# Mutating a nanobody against an Acidobacteriota cupin

The target, a cupin from an Acidobacteriota bacterium (possibly one domain of the protein): MDLKAPVEGHDGIFVIRGGENCRDWNGIHYQVGLSGHNVGSKQLSMNVATIPPGGVACAHIHVGFEVMLYILEGRVRHEYGDGLKQVVENTAGDFIFIEPGVPHEVFNVSGTHPVVAVVARSDPSEWQNIVPYQR

The starting nanobody: QVQLQESGGGLVQPGGSLRLSCAASGSISTFFLLGWYRQAPGKQRELVAAILKNDQTYYADSVKGRFTISRDNAKNTVYLQMNSLKPEDTAVYYCTAMHARSVDLYWGQGTQVTVSS

Predicted structure:
Amino acid sequence: MDLKAPVEGHDGIFVIRGGENCRDWNGIHYQVGLSGHNVGSKQLSMNVATIPPGGVACAHIHVGFEVMLYILEGRVRHEYGDGLKQVVENTAGDFIFIEPGVPHEVFNVSGTHPVVAVVARSDPSEWQNIVPYQR
Amino acid sequence: QVQLQESGGGLVQPGGSLRLSCAASGSISTFFLLGWYRQAPGKQRELVAAILKNDQTYYADSVKGRFTISRDNAKNTVYLQMNSLKPEDTAVYYCTAMHARSVDLYWGQGTQVTVSS
């Protein structure tokens, strides 16, 4: 599926209308947002991630970029660090910062409700520079 | 600060092989990730292969089965063996290294690989 949404606007302010242009990757349903691929951003990308009930985003590492999350809905568990031995859980209203080179696996701990988060990356590519990690 | 220097690039026919080397000025055993990126003209730089401190490897789908990353910690050198080369593999190849929890990547200056009949 083409991940590009129609870009509206001109003269330095550009808009992508939300909702319908989506991509599934690594157990996560993404609503397409802003990146170098559509608005031509140079430093950042941003989208909305949904982990379905009981879902898991398999363990991975971000190469050379930071991630900031804001949890809109649900309860999420991160298992992280060397060997994925560290644990943190978060709910709606929480902010999460993930440093580059930190392995993490992400769980929706609810069997009935989705996790929904805003995802910001210091990487305009949005989908690149990610390496799978084995426990 | 560690410096990285690539070698082994060149012109090769389709179906041929090349071995790239990346010599580091210091220890590579402390990096969390060592890897190879490539950049073709007009395209974004892409991660081609990586080896983690725990020896897990990663390959981009476009090179899986054809390229092999390895390292020799005693020689502070990372290798990329490239077999069954295709014209689409033509690019500048960059060695890279990353410490855990760092936004800063170390980069080599790059080595040109050209696959042409």

The site is built mainly from three stretches of the target: Ile61 to Gly64, the loop from Glu99 to Pro103, and Gln128 to Gln134. At the outset, the nanobody's CDR1 and CDR3 share the first two, while CDR2 reaches from target Ile61 across the third. Both chains are numbered sequentially, without an antibody scheme. All structures and binding effects here are computed; none was measured.

## Arg101→Ser

Changing Arg101 in CDR3 to serine is predicted to destabilize the complex. The arginine forms a salt bridge with target Glu99 and leans on target Val102. Serine still hydrogen-bonds to the glutamate and keeps the main-chain bond to target Pro100, so the cost probably lies in the lost charge and reach.

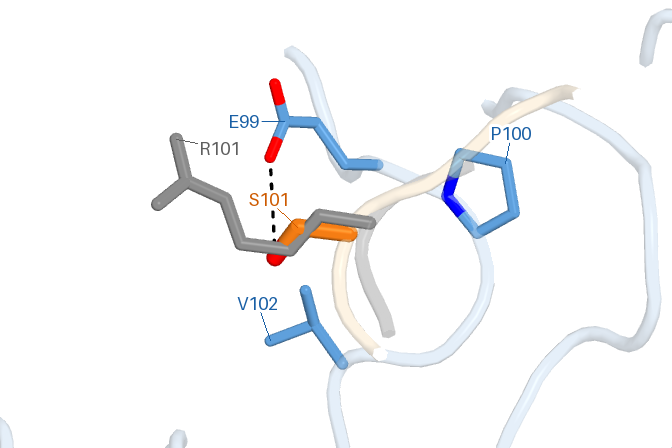
Arg101→Ser, with the old side chain in gray, the new one in orange, and target Glu99, Pro100 and Val102 in blue. The close-ups each come from a single predicted structure, whose polar contacts are dashed; a bond that most other predictions lack is treated as absent in the text.

## Leu52→Val

Predicted stability is essentially unchanged by Leu52→Val in CDR2. Either side chain rests against target Ile61, and in the mutant, binder Met98 also reaches target Gly101. A smaller aliphatic group seems adequate but offers no advantage, and leucine stays.

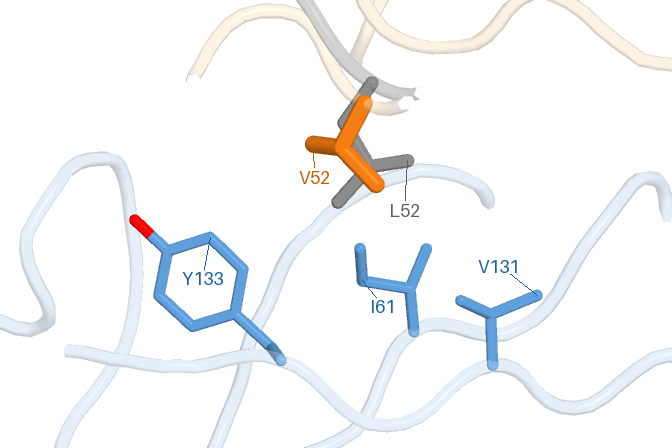
Leu52→Val beside target Ile61, Val131 and Tyr133.

## Leu52→Phe

Phenylalanine at the same position is predicted to destabilize the complex severely. The ring keeps target Ile61 and adds target Val131, while binder Arg101 loses touch with target Val102. The extra bulk may shift how the nanobody sits.

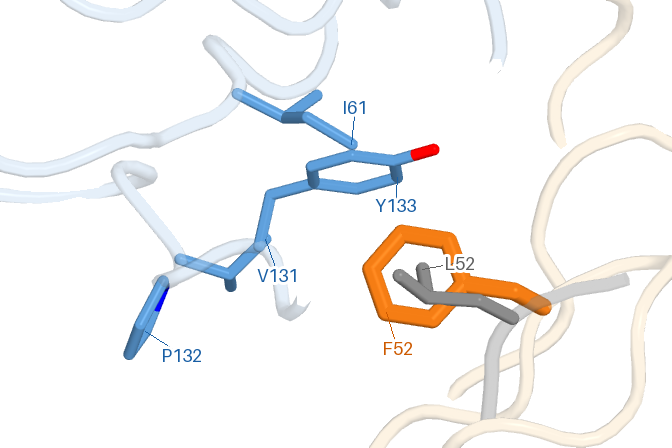
Leu52→Phe among target Ile61, Val131, Pro132 and Tyr133.

## Leu52→Ser

A large destabilization is also predicted for Leu52→Ser. The mutant cannot be placed reliably on the target, so its contacts cannot be read. Together, the three substitutions suggest that the space beside target Ile61 suits a nonpolar side chain of moderate size.

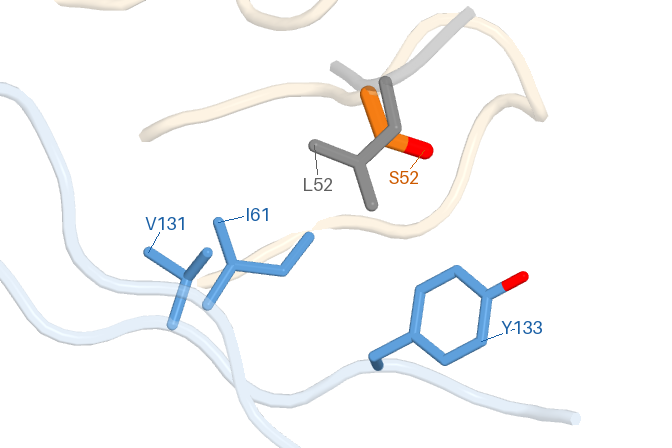
Leu52→Ser, shown with target Ile61, Val131 and Tyr133.

## Val103→Asn

In CDR3, Val103→Asn is predicted to destabilize the complex markedly. Like valine, asparagine lies against target Glu66 and Pro100, and it adds a hydrogen bond to the glutamate. Binder Ser102 gains a main-chain bond to that proline, while binder Phe32 loses target Gly101. Perhaps the new bonds fail to repay the cost of stripping water from an amide.

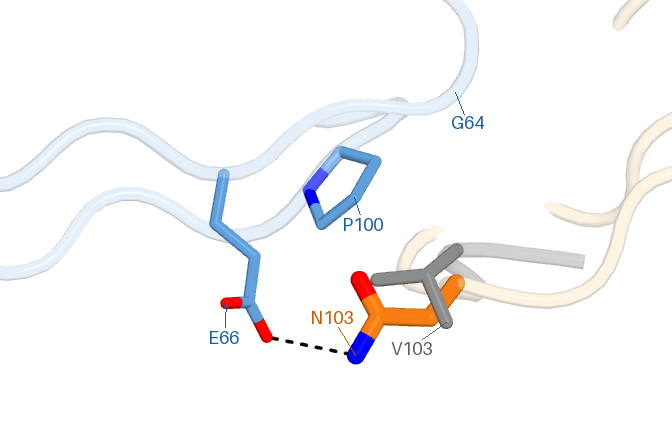
Val103→Asn near target Gly64, Glu66 and Pro100.

## Phe32→Tyr

The CDR1 mutation Phe32→Tyr is predicted to stabilize the complex. Phenylalanine touches target Ile61, Gly101 and Pro103; tyrosine retains only the isoleucine contact but forms a hydrogen bond with target Asp82. The likely benefit is a hydroxyl that can reach a carboxylate without sacrificing the aromatic ring. This mutant replaces the starting nanobody as the best design so far.

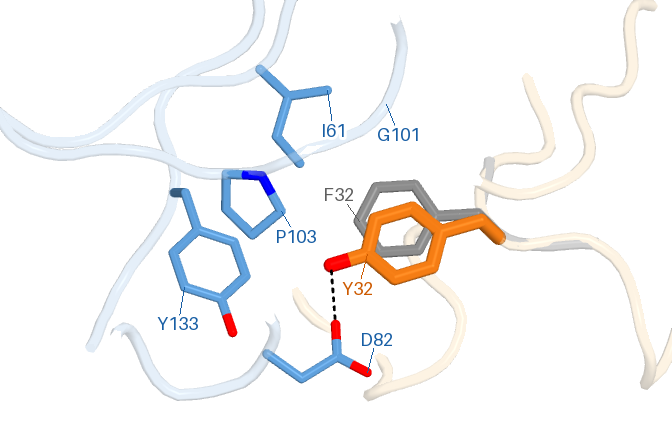
Phe32→Tyr with target Ile61, Asp82, Gly101, Pro103 and Tyr133.

## Tyr58→Arg

On the Tyr32 background, Tyr58→Arg in CDR2 is predicted to be strongly destabilizing. Arginine preserves the contacts with target Val131 and Pro132 and even hydrogen-bonds to the proline's backbone, but binder Leu52 comes away from target Ile61 and Tyr133. A flexible, charged chain is probably a poor substitute for a flat ring on this nonpolar patch.

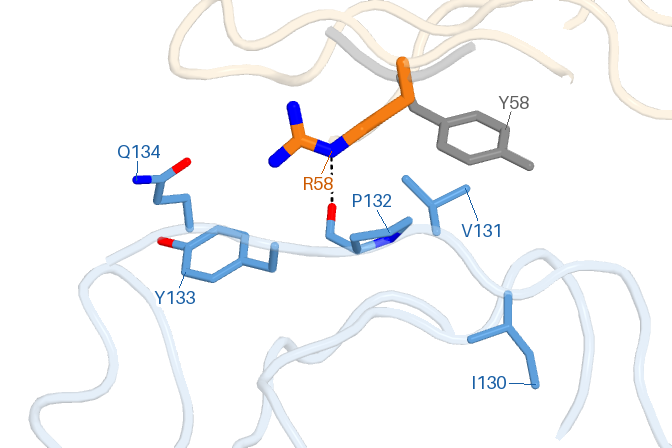
Tyr58→Arg alongside the target segment from Ile130 to Gln134.

## Ala100→Tyr

Replacing Ala100 in CDR3 with tyrosine is predicted to stabilize the complex. Alanine only grazes target Pro100, whereas tyrosine lies across target Gly101, Val102 and Pro103. Binder Tyr32 trades its bond to target Asp82 for contact with target Gly101, and binder Leu52 loses target Ile61 and Tyr133. Broader coverage of the loop apparently outweighs these losses. The best design so far now carries Tyr32 and Tyr100.

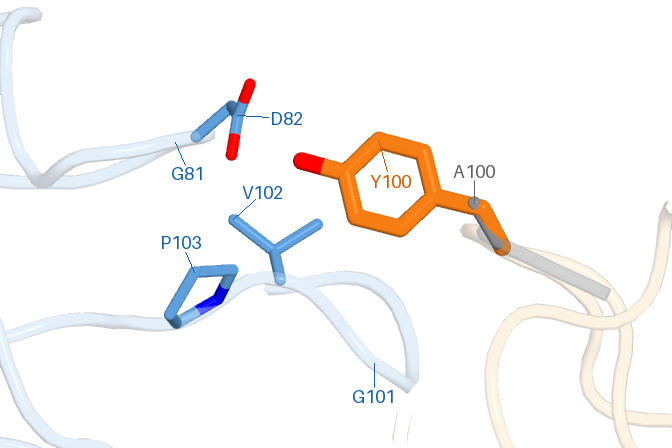
Ala100→Tyr with target Gly81, Asp82, Gly101, Val102 and Pro103.

## Ser102→Leu

Further along CDR3, Ser102→Leu is expected to destabilize the complex. Serine just brushes target Gly64 and Pro100, and leucine skims only the proline. Although binder Tyr32 regains its bond to target Asp82, the mutation may simply leave a greasy side chain exposed to water.

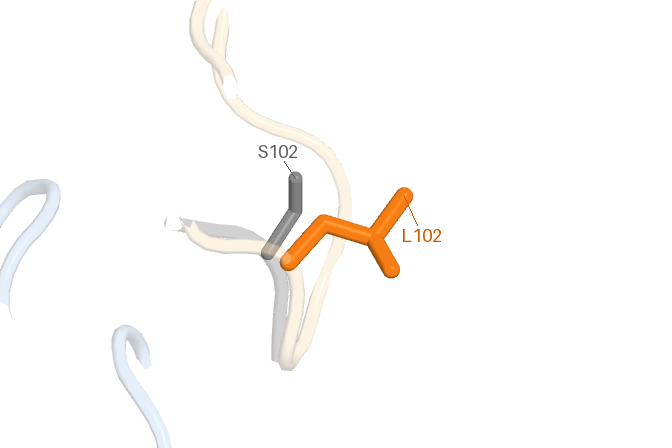
Ser102→Leu, with no target residue near enough to draw.

## Leu105→Pro

The prediction for Leu105→Pro in CDR3 is a sharp destabilization. Leucine covers target Gly64, while proline makes no lasting contact. Binder Tyr32 and Leu52 pick up contacts, but binder Tyr100 and Arg101 both let go of target Val102. Proline restricts the backbone and lacks an amide hydrogen, so it plausibly reshapes CDR3 as well.

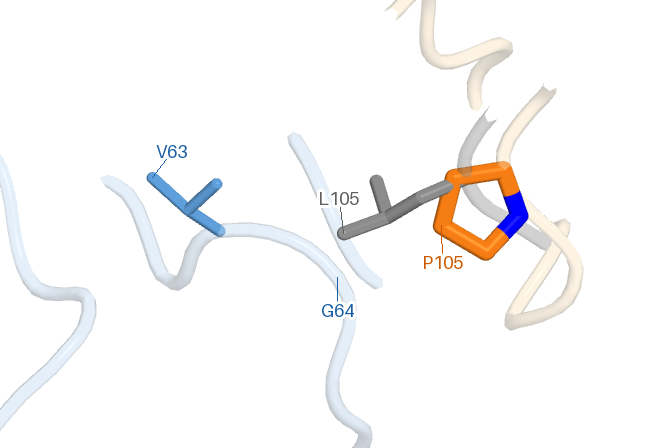
Leu105→Pro next to target Val63 and Gly64.

## Tyr32→Arg

Arginine in place of Tyr32 is predicted to destabilize the complex. It keeps the contact with target Gly101, bonds to that residue's backbone and forms a salt bridge with target Asp82, while binder Leu52 returns to target Ile61. These gains do not explain the result, though desolvating and immobilizing an arginine may cost more than they provide.

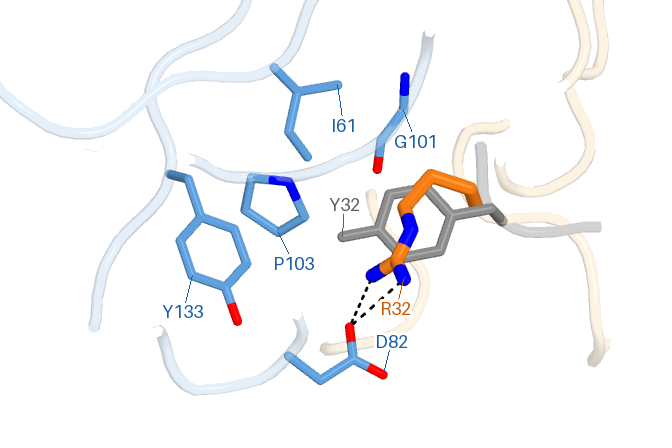
Tyr32→Arg amid target Ile61, Asp82, Gly101, Pro103 and Tyr133.

## Tyr58→Arg with Tyr100 present

Repeated on the design carrying Tyr100, Tyr58→Arg is again predicted to destabilize the complex greatly. Arginine touches target Val131 and Pro132 and bonds to the proline's backbone as before. This time no contacts are lost elsewhere, and binder Tyr32 and Met98 gain some, which suggests that the penalty arises at position 58 itself.

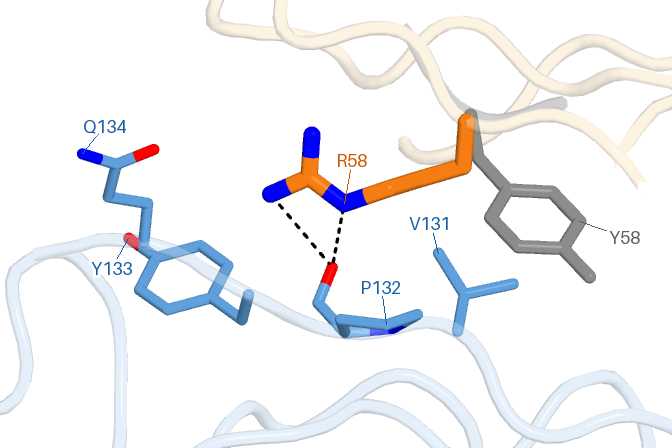
Tyr58→Arg with target Val131, Pro132, Tyr133 and Gln134.

## His99→Tyr

His99→Tyr in CDR3 is predicted to be roughly neutral. Neither residue engages the target consistently, which probably accounts for the tolerance. Binder Tyr32 exchanges target Gly101 for target Asp82 and Pro103, and binder Leu33 loses target Val63, with little net effect. Histidine is retained.

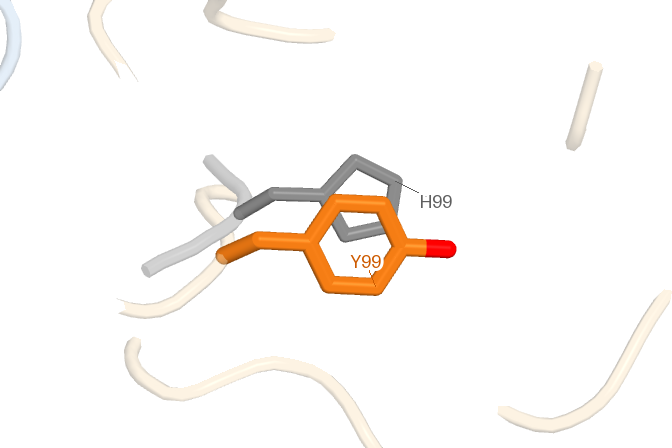
His99→Tyr, with no target residue close enough to appear.

## Tyr58→Leu

Leucine at position 58 is predicted to destabilize the complex substantially. It touches target Val131 and Pro132 just as tyrosine does, so the contacts alone give no reason. Since both leucine and arginine fare badly, hydrophobicity seems insufficient, and the tyrosine's shape may matter: aromatic rings often stack well on proline.

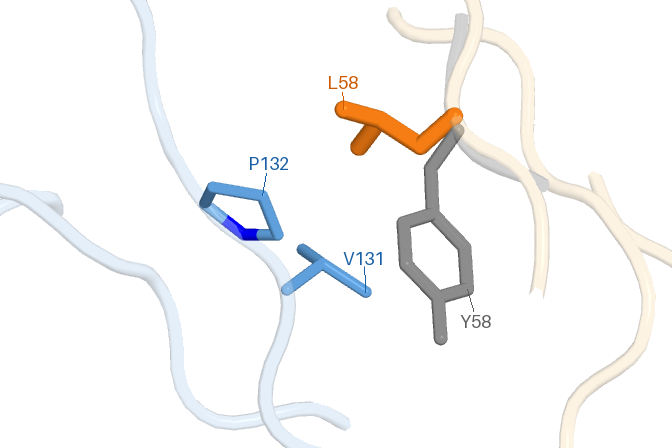
Tyr58→Leu opposite target Val131 and Pro132.

## Met98→Tyr

With Met98→Tyr in CDR3, the complex is predicted to be heavily destabilized. Methionine sits against target Val63, but the mutant yields no dependable binding geometry to compare. A rigid ring may not fit where the slender, flexible methionine does.

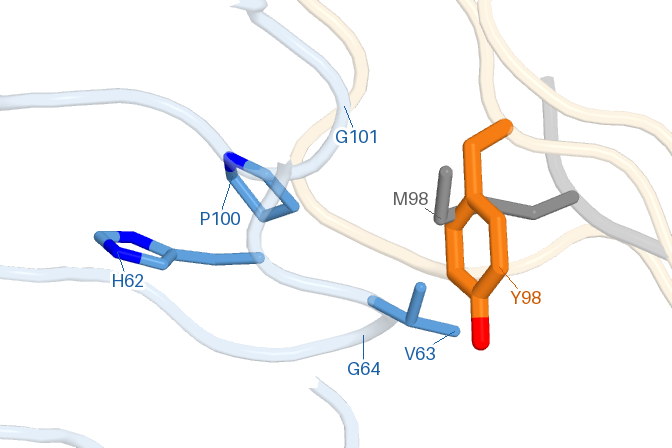
Met98→Tyr with target His62, Val63, Gly64, Pro100 and Gly101.

## The final design

The best design overall combines Phe32→Tyr and Ala100→Tyr. It is predicted to form a much more stable complex than the starting nanobody, and its interface is modelled with confidence.

Its sequence: QVQLQESGGGLVQPGGSLRLSCAASGSISTFYLLGWYRQAPGKQRELVAAILKNDQTYYADSVKGRFTISRDNAKNTVYLQMNSLKPEDTAVYYCTAMHYRSVDLYWGQGTQVTVSS

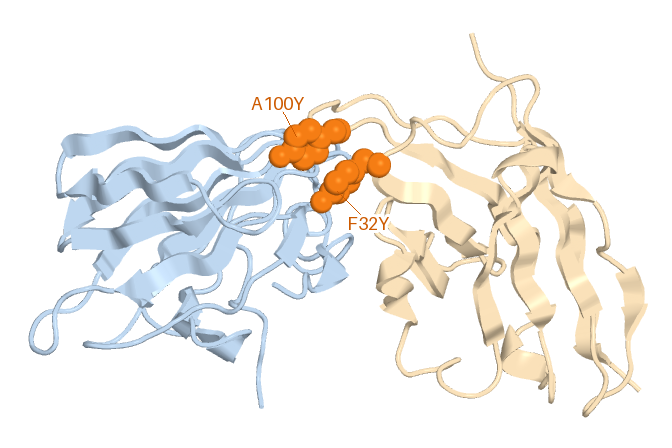
The whole final complex, with the target in pale blue, the nanobody in pale orange, and its Tyr32 and Tyr100 side chains as orange spheres.

## What this target wants from a binder

The predictions favor thorough coverage of the target's Glu99 to Pro103 loop. On the binder, that means tyrosine at 100 to lie across it, arginine at 101 to pair with the glutamate, a nonpolar valine at 103, and tyrosine at 32 beside target Gly101, where it can sometimes reach target Asp82.

Around target Val63 and Gly64, the favored design uses the nonpolar side chains of binder Leu33, Met98 and Leu105, with leucine or valine nearby at 52. Binder Tyr58 supplies a ring against target Val131 and Pro132. Binder Tyr37 hydrogen-bonds to target Asn129, and binder Gln56 to the backbone of target Pro132 and Gln134, though these two positions, like 33, are untested.

The predictions argue against serine at 52 or 101, bulky rings at 52 or 98, leucine at 102, proline at 105 and giving up the ring at 58. They also caution against choosing a residue just for an extra polar bond: asparagine at 103 and arginine at 32 or 58 all add such bonds, yet each is predicted to destabilize the complex.